# Tuning a minibinder against nuclear transport factor 2

The surface this binder covers on fungal nuclear transport factor 2 is a patchwork of strands, loops and the end of a helix. Proline, phenylalanine, methionine and leucine side chains form an oily patch, with charged and polar groups around it and the target's C-terminal tail to one side. The binder, a 64-residue miniprotein, lays two helices across this surface. All structures and effects described here come from a structural model, so they are plausible predictions that no experiment has checked.

Target sequence: MADFNAIAQQFVQFYYQTFDGNRAGLAGLYRDQSMLTFETSSVQGVTAITEKLSTLPFQKVQHQIATFDAQPSSGDGIVVLVTGALLVDEEQKPMNYTQCFKLQPDGAGSYFVLNDVFRLIYSAQ

Starting binder: SLSPETLALKAMVERMVREARKKGSEKSVIQAYEMLMNLLRNNGEYRYAEAIREEMEEVLEEMQ

In silico complex, binder last:
């Protein structure tokens, strides 16, 4: 196994830079078998995932990572867990979030996103 | 009564819905309301979540 932690760190940096800059550019990270869950809404495949991301109600967005964890997983994959804050548009209060990725080798020396689960984090009161 | 966190999200969602309506994006309207409904359901506020769902349906109908 290559250095899974370095791979995951580079992926998350690229993912959020692209997401925050021009999220249409994320399409190449997904495949027909990829699945994205945003909150409780799930979609599968590049077309549906790209449309889901493009219709999120965010004009401007900035991800701020608070915690990051990575582990090797089946199929030479990598499981990645991120927690952080999301600054949306001109809102002054960030939304806390967690996001889990399963990265899978693409057969060409890189990785694609097999699974992507995003959740806003709320107080439990 | 609603927590400060819930009230803040509600205000944010209202702004998101206004912007999504200006763009004519029903999918963006739905996704904005889903964030609020999910928070309400997670907090056990099922009647309020249902009221928000009904509001969403009215907004979507107005956009057609």
């Amino acid at each position: 196994m290559a250095d899974f932690n370095a791979i995951a760190q580079q992926f998350v940096q690229f993912y959020y830079q692209t997401f925050d800059g021009n999220r249409a550019g994320l399409a190449g990270l997904y495949r027909d078998q990829s699945m994205l869950t945003f909150e409780t809404s799930s979609v599968q495949g590049v077309t549906a995932i790209t449309e889901k991301l493009s219709t999120l109600p965010f004009q401007k967005v900035q991800h701020q990572i608070a915690t990051f964890d990575a582990q090797p997983s089946s199929g030479d994959g990598i499981v990645v867990l991120v927690t952080g804050a999301l600054l949306v548009d001109e809102e002054q209060k960030p939304m806390n979030y967690t996001q889990c990725f399963k990265l899978q080798p693409d057969g060409a020396g890189s990785y694609f996103v097999l699974n992507d689960v995003f959740r806003l984090i709320y107080s439990a009161q | 009564s609603l927590s400060p966190e819930t009230l803040a999200l509600k205000a944010m969602v209202e702004r998101m819905v206004r912007e999504a309506r200006k763009k004519g994006s029903e999918k963006s309207v739905i996704q904005a309301y889903e964030m609020l409904m999910n928070l309400l359901r997670n907090n056990g506020e099922y009647r309020y979540a249902e009221a928000i769902r009904e509001e969403m349906e009215e907004v979507l109908e107005e956009m057609q």

At the start, the binder's first helix sets M12 and M16 against the oily patch and pairs R15 with target E91. Its second helix runs from K27, beside target E51, past target P57 to L39, which rests on target Y122. Each variant is made from the best design so far and compared with it. Mutations always refer to the binder.

Variant 1. E5F replaces a first-helix glutamate that lies against target Y122 and S123 and hydrogen bonds to the serine's side chain and backbone. Predicted affinity decreases. The model cannot place this binder reliably, so there are no new contacts to read. Phenylalanine cannot make the glutamate's hydrogen bonds, which may be part of the cost.

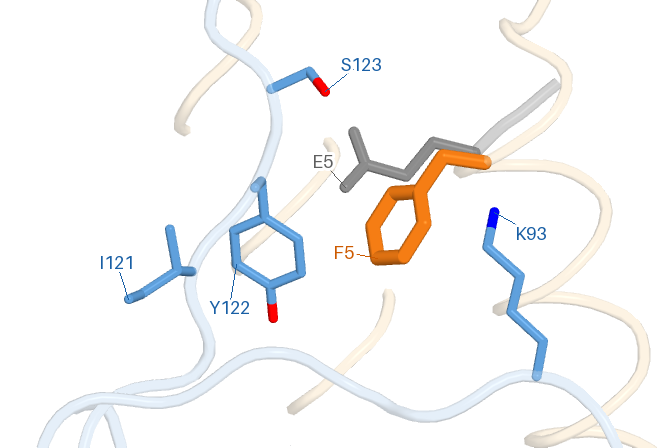
E5F, overlaid on the earlier design's pose near target K93, Y122 and S123, with the old side chain in gray, the new one in orange and target residues in blue. Dashes in these pictures mark polar contacts in a single prediction; only those that persist from model to model count as bonds in the text.

Variant 2. Q31E + L39Y alters the second helix. Binder Q31 hydrogen bonds to target K52 and T55, including their backbones, and nestles against L56 and P57, while binder L39 touches target Y122. The predicted effect is negative, and no dependable pose emerges. Glutamate lacks glutamine's ability to donate hydrogen bonds, a possible cause, but the two mutations cannot be separated.

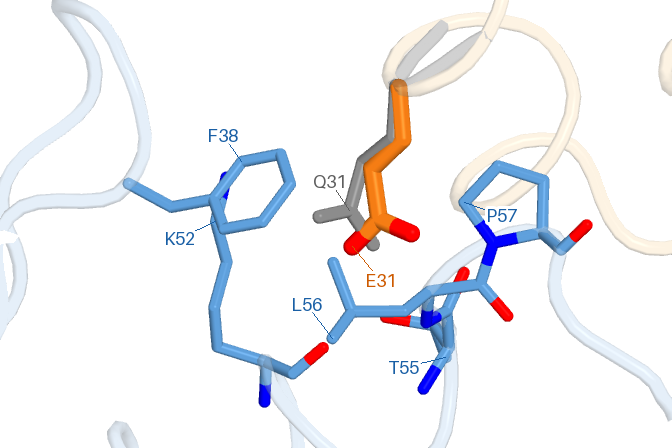
Q31E, overlaid on the earlier design's pose, with target K52, T55, L56 and P57.

Variant 3. Q31M + L39F puts nonpolar side chains at the same positions, facing target K52 and T55 and target Y122 respectively. By the model, this variant is less likely to bind. Its placement is again uncertain. Methionine has roughly glutamine's reach without its amide, so lost hydrogen bonds could be involved here too.

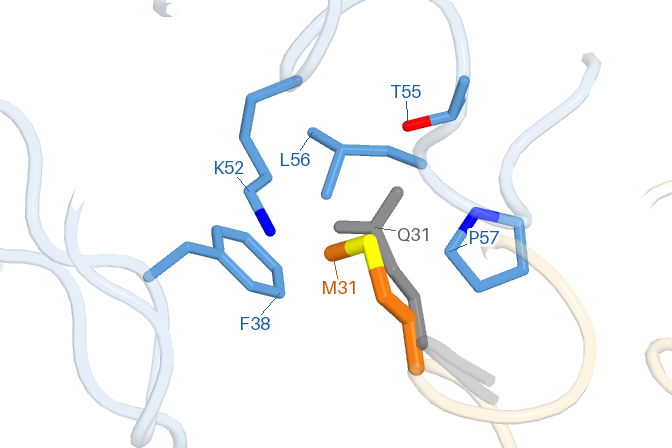
Q31M with target F38, K52, T55, L56 and P57.

Variant 4. E19R reverses the charge of a first-helix residue that has no lasting contact with the target. Predicted affinity increases, and the mutation is carried forward. The arginine forms a salt bridge with target D89 and lies along target Q59, hydrogen bonding to it. The target loop containing D89, E90 and E91 is acidic, so a long, positive side chain probably suits it much as another negative charge would repel it.

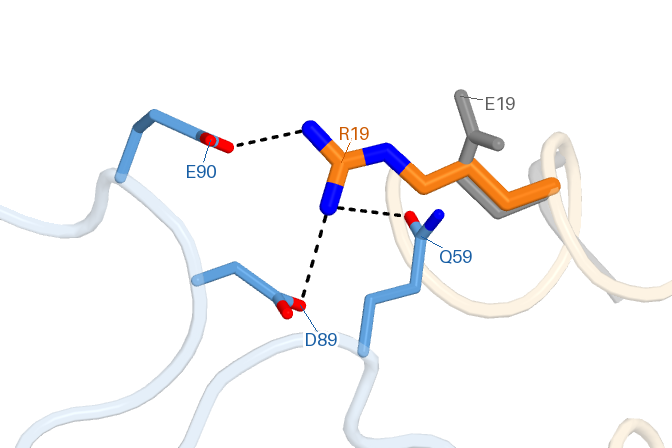
E19R with target Q59, D89 and E90.

Variant 5. M12K + K27Q changes a methionine that rests on target E91 and M95, and a lysine that touches target T55 and forms a salt bridge with E51. The pair has a negative predicted effect. Binder K12 keeps the methionine's neighbors and adds a hydrogen bond to the backbone of target K93, while Q27 retains only target T55. The cost could come from placing a charge beside target M95, from losing the salt bridge, or from both.

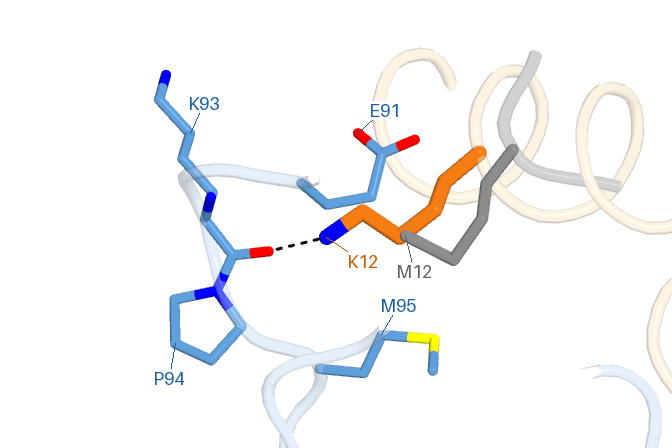
M12K with target E91, K93, P94 and M95.

Variant 6. Q31E + N42G revisits the glutamine bonded to target K52 and T55 and removes an asparagine side chain that just grazes target R119 and Y122. Predicted affinity falls. Binder E31 gains a salt bridge with target K52 and still hydrogen bonds to T55, but the bonds to the target backbone disappear. The charge pair may be a poor trade for them, and glycine may also loosen the helix.

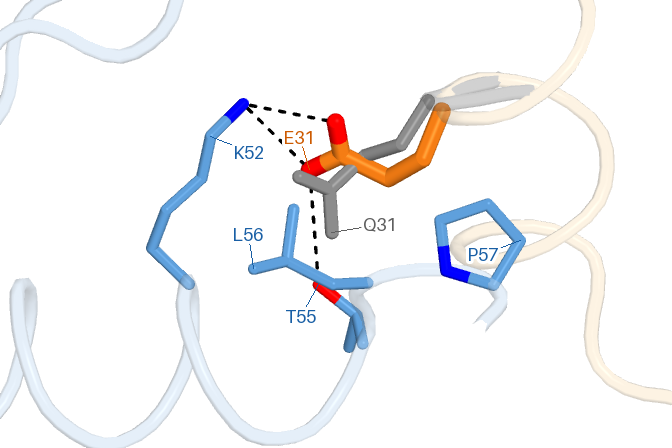
Q31E with target K52, T55, L56 and P57.

Variant 7. R15H + N43S shortens the arginine paired with target E91 and the asparagine lying against target Q125. The model makes this binder less likely to bind. H15 still reaches target E91, with a hydrogen bond in place of the salt bridge, and S43 finds no stable partner. Histidine is mostly uncharged at neutral pH and probably serves the acidic loop less well, though the lost tail contact may matter too.

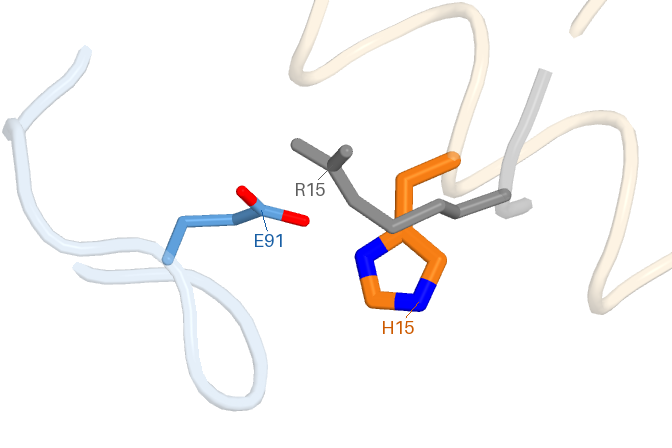
R15H with target E91.

Variant 8. A32F puts an aromatic ring where a second-helix alanine meets target P57. Predicted affinity decreases sharply, and the model no longer settles on a pose. With only one mutation, the responsible position is clear. Alanine's methyl group probably fills the available space, and a ring would push the helix away from the proline.

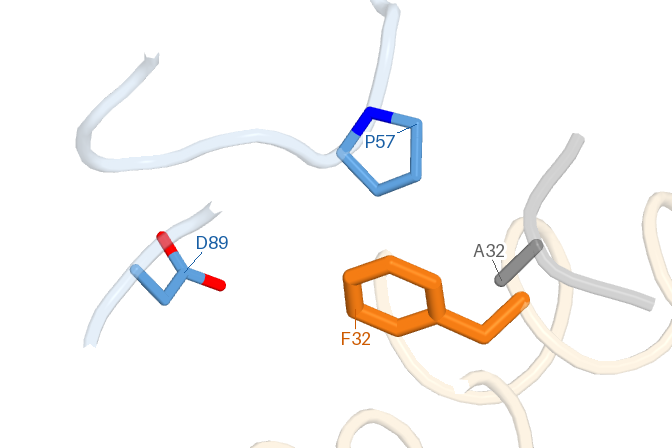
A32F with target P57 and D89.

Variant 9. A8E + N43Y changes a first-helix alanine with no regular partner and the second-helix asparagine beside target Q125. The predicted effect is positive, and both mutations join E19R in the best design so far. E8 forms a salt bridge with target K93. Y43 spreads over target Y122, S123 and Q125 and hydrogen bonds to the S123 backbone. Either the charge match or the broader coverage of the tail could explain the gain.

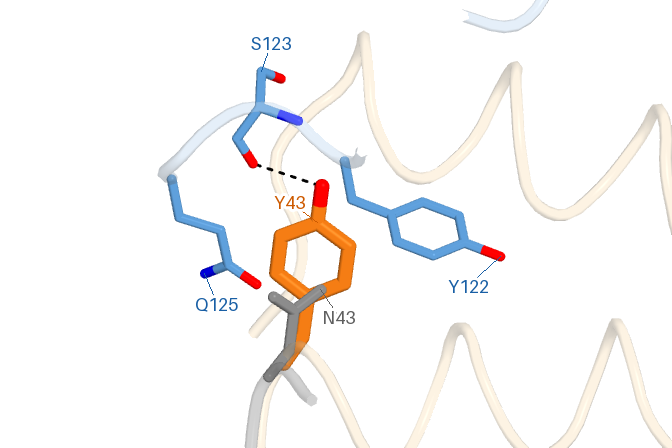
N43Y with target Y122, S123 and Q125.

Variant 10. S28L + L39F replaces a serine that hydrogen bonds to the backbone of target T55, along with the leucine on target Y122. This variant is less likely to bind, according to the model. Both new side chains touch the same partners as before, but L28 cannot make the hydrogen bond. That loss is a plausible cause, although a contribution from F39 cannot be excluded.

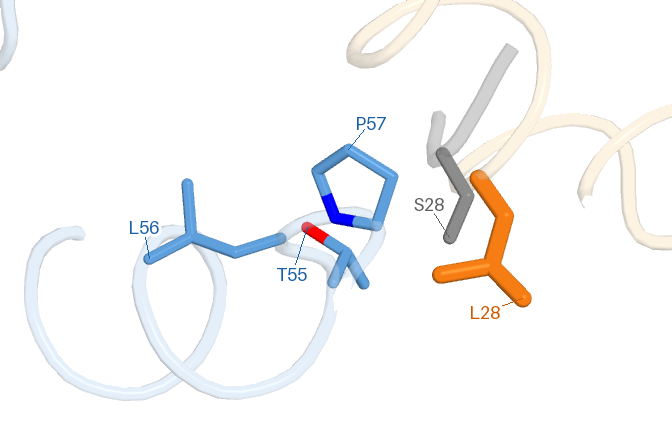
S28L with target T55, L56 and P57.

Variant 11. K27E + S28T changes neighbors on the second helix: the lysine paired with target E51 and the serine bonded to target T55. Predicted affinity goes down. T28 preserves the backbone hydrogen bond and adds contact with target P57, whereas E27 loses the salt bridge and touches only target T55. Suspicion therefore falls on the charge reversal, which puts an acid near target E51.

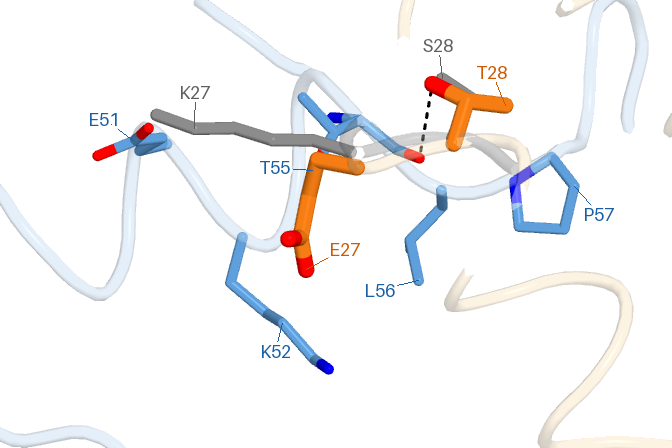
K27E and S28T with target E51, K52, T55 and P57.

Variant 12. E5D + N38M shortens a glutamate that by now only brushes target K93, and replaces an asparagine that hydrogen bonds to target E39 and T40. The predicted effect is negative. D5 has no persistent contact, and M38 leans on target E39, T40 and Y122 without hydrogen bonding. This polar edge may prefer a polar partner, though the salt bridge from binder E8 to target K93 is also lost.

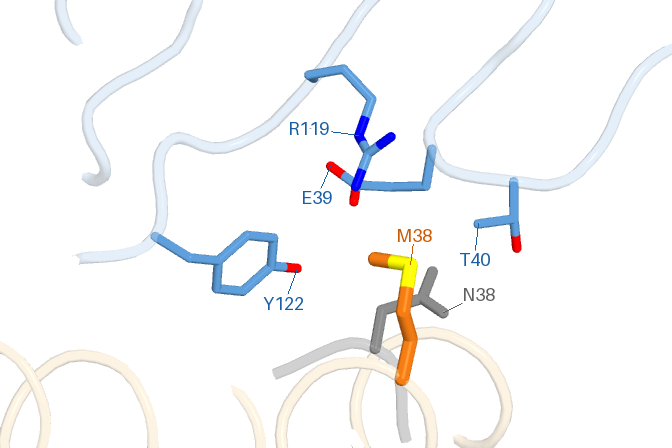
N38M with target E39, T40, R119 and Y122.

Variant 13. L9F + N42Y places rings on both helices, where the leucine now touches target M95 and Y122 and the asparagine touches Y122. By the model, the binder becomes more likely to bind, and both mutations are kept. F9 extends to target L120 as well, Y42 stays against target Y122, and binder L2 and T6 pick up target Q125. Fuller packing around the tail may be the reason, since the gain comes despite binder E8 losing its salt bridge.

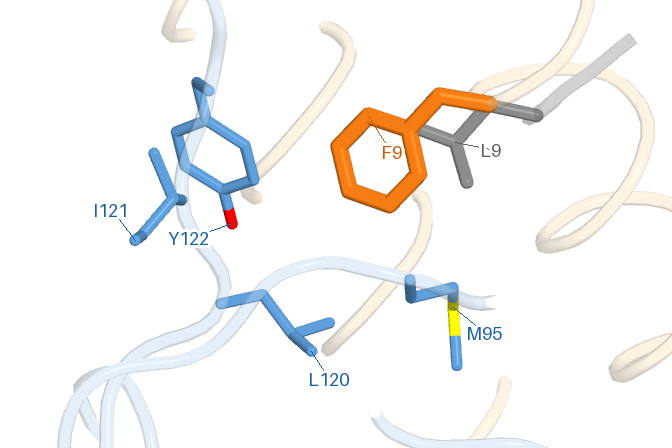
L9F with target M95, L120, I121 and Y122.

Variant 14. S28N swaps the hydroxyl bonded to the backbone of target T55 for a larger amide. Predicted affinity decreases. N28 touches target P57 but does not make the hydrogen bond, and the binder's N-terminal contacts with target Q125 also recede. Being polar is apparently not enough here: the bond probably depends on the short reach of a side chain like serine's.

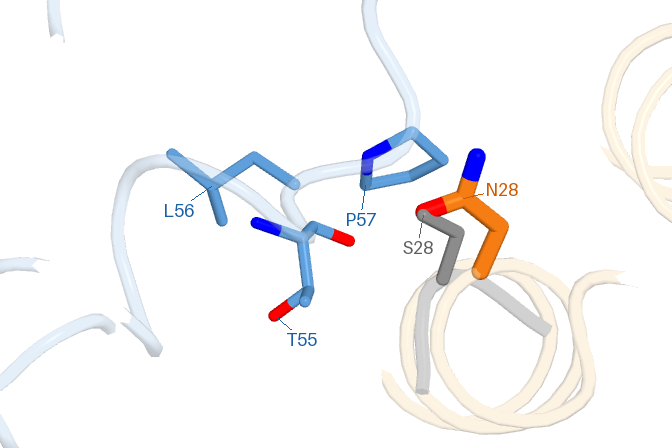
S28N with target T55, L56 and P57.

Variant 15. F9R + L39Y replaces the ring against target M95, L120 and Y122, and the leucine beside Y122. Predicted affinity is essentially unchanged, and the best design so far stays as it is. R9 keeps only target M95, while Y39 remains on target Y122. Binder E8 regains its salt bridge with target K93, which might offset the lost packing, but the contacts do not clearly explain the tie.

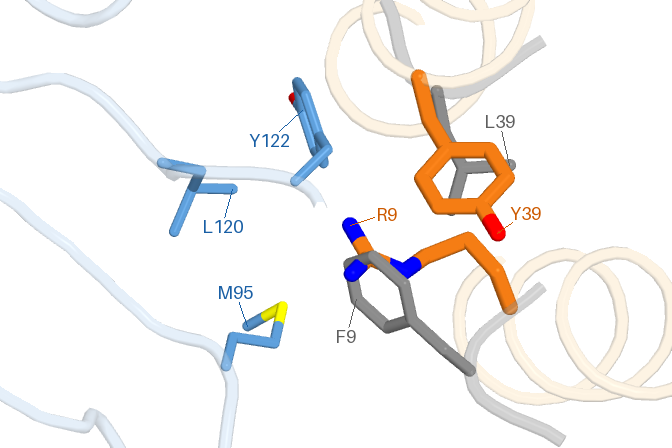
F9R and L39Y with target M95, L120 and Y122, the earlier binder overlaid on the new pose.

Variant 16. M16V + A32I changes a methionine that spans target P57, F58 and M95, and the alanine facing P57. The predicted effect is strongly negative. V16 reaches only target P57, while I32 touches target P57 and F58. As with A32F, extra bulk at position 32 may disturb a close fit. The shorter side chain at position 16 could add to the cost, and both new residues are beta-branched, which suits helices less well.

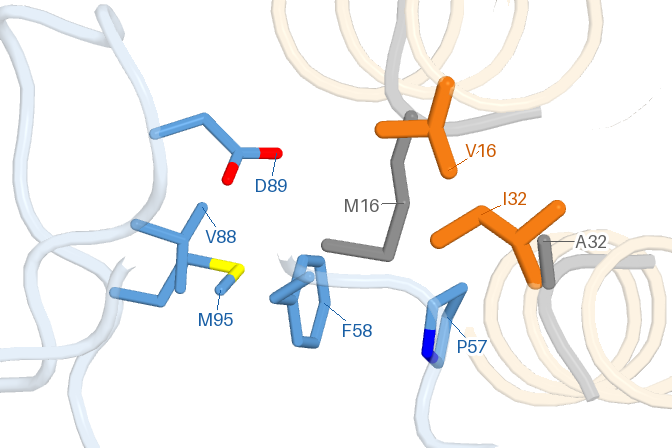
M16V and A32I with target P57, F58, V88 and M95.

Variant 17. M16L + K27Q changes that same methionine on the oily patch, together with the lysine paired with target E51. The model finds it about as likely to bind, and neither mutation is kept. L16 contacts only target P57, and Q27 only target T55. The lost contacts seem dispensable in this setting, which points toward A32I in variant 16 and M12K in variant 5 as the costlier mutations, without proving it.

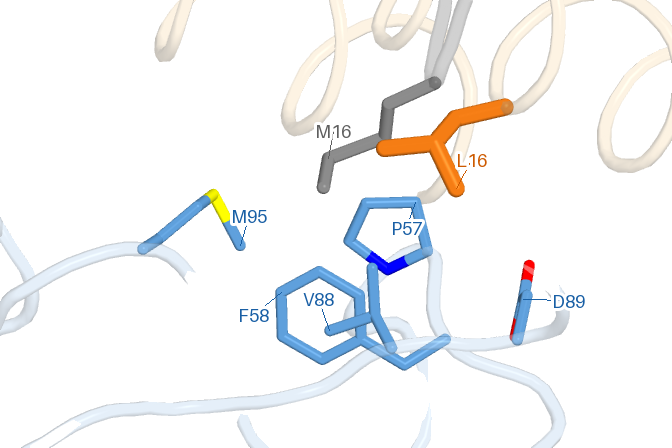
M16L with target P57, F58, V88 and M95.

Variant 18. S1Q lengthens the binder's first residue, which makes only glancing contact with target Q125. The predicted effect is neutral, so serine stays. Glutamine is just as loosely engaged, as might be expected at a flexible chain end.

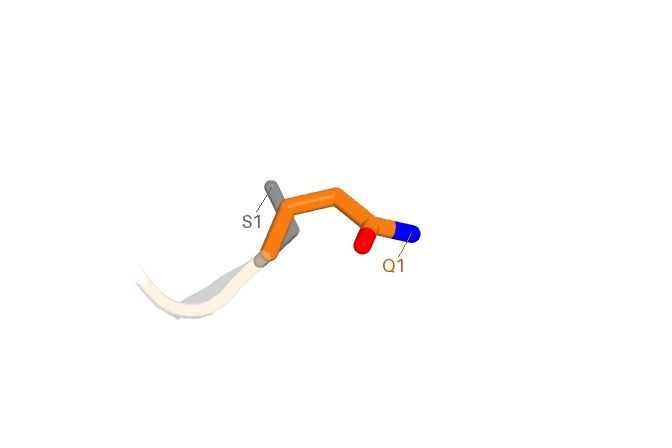
S1Q, with no target residue near enough to be drawn.

The best design overall is variant 13, which carries A8E + L9F + E19R + N42Y + N43Y. Its predicted affinity is far higher than that of the starting binder, and the model is confident in its interface.

Final binder: SLSPETLEFKAMVERMVRRARKKGSEKSVIQAYEMLMNLLRYYGEYRYAEAIREEMEEVLEEMQ

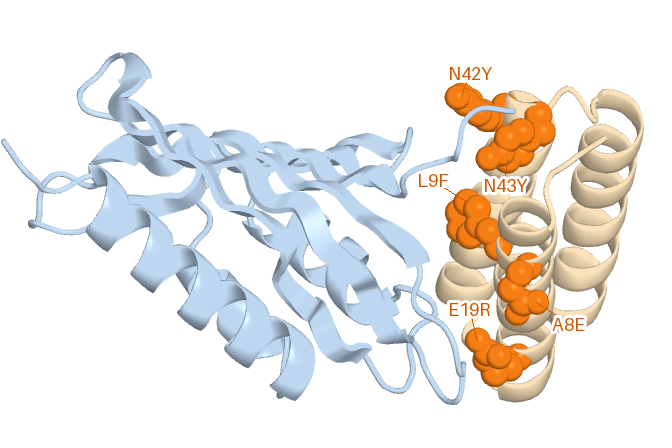
The final complex, with the target in pale blue, the binder in pale orange and the side chains that differ from the start as orange spheres.

The predictions favor a close, nonpolar fit over target P57, F58 and M95, supplied by binder M12, M16, A32 and M35. Position 32 should stay small, since both of the large predicted losses involve enlarging it, while position 16 appears to accept leucine. Next to this core, the model prefers side chains that hydrogen bond to the target backbone around K52 and T55: glutamine at binder position 31 and a short hydroxyl at 28. Binder N38 offers a similarly polar partner to target T40.

Around the edges, the predictions favor arginines at binder positions 15 and 19, facing target D89 and E91, with E19R the one gain traced to a single mutation. They also favor aromatic side chains at 9, 42 and 43 around the target's tail, though these arrive in paired mutations and the ring at 9 is not indispensable. The changes to avoid, by the model, are bulk against target P57 and the loss of the backbone hydrogen bonds beside it, and more tentatively a lysine at binder position 12 or an acid facing target E51.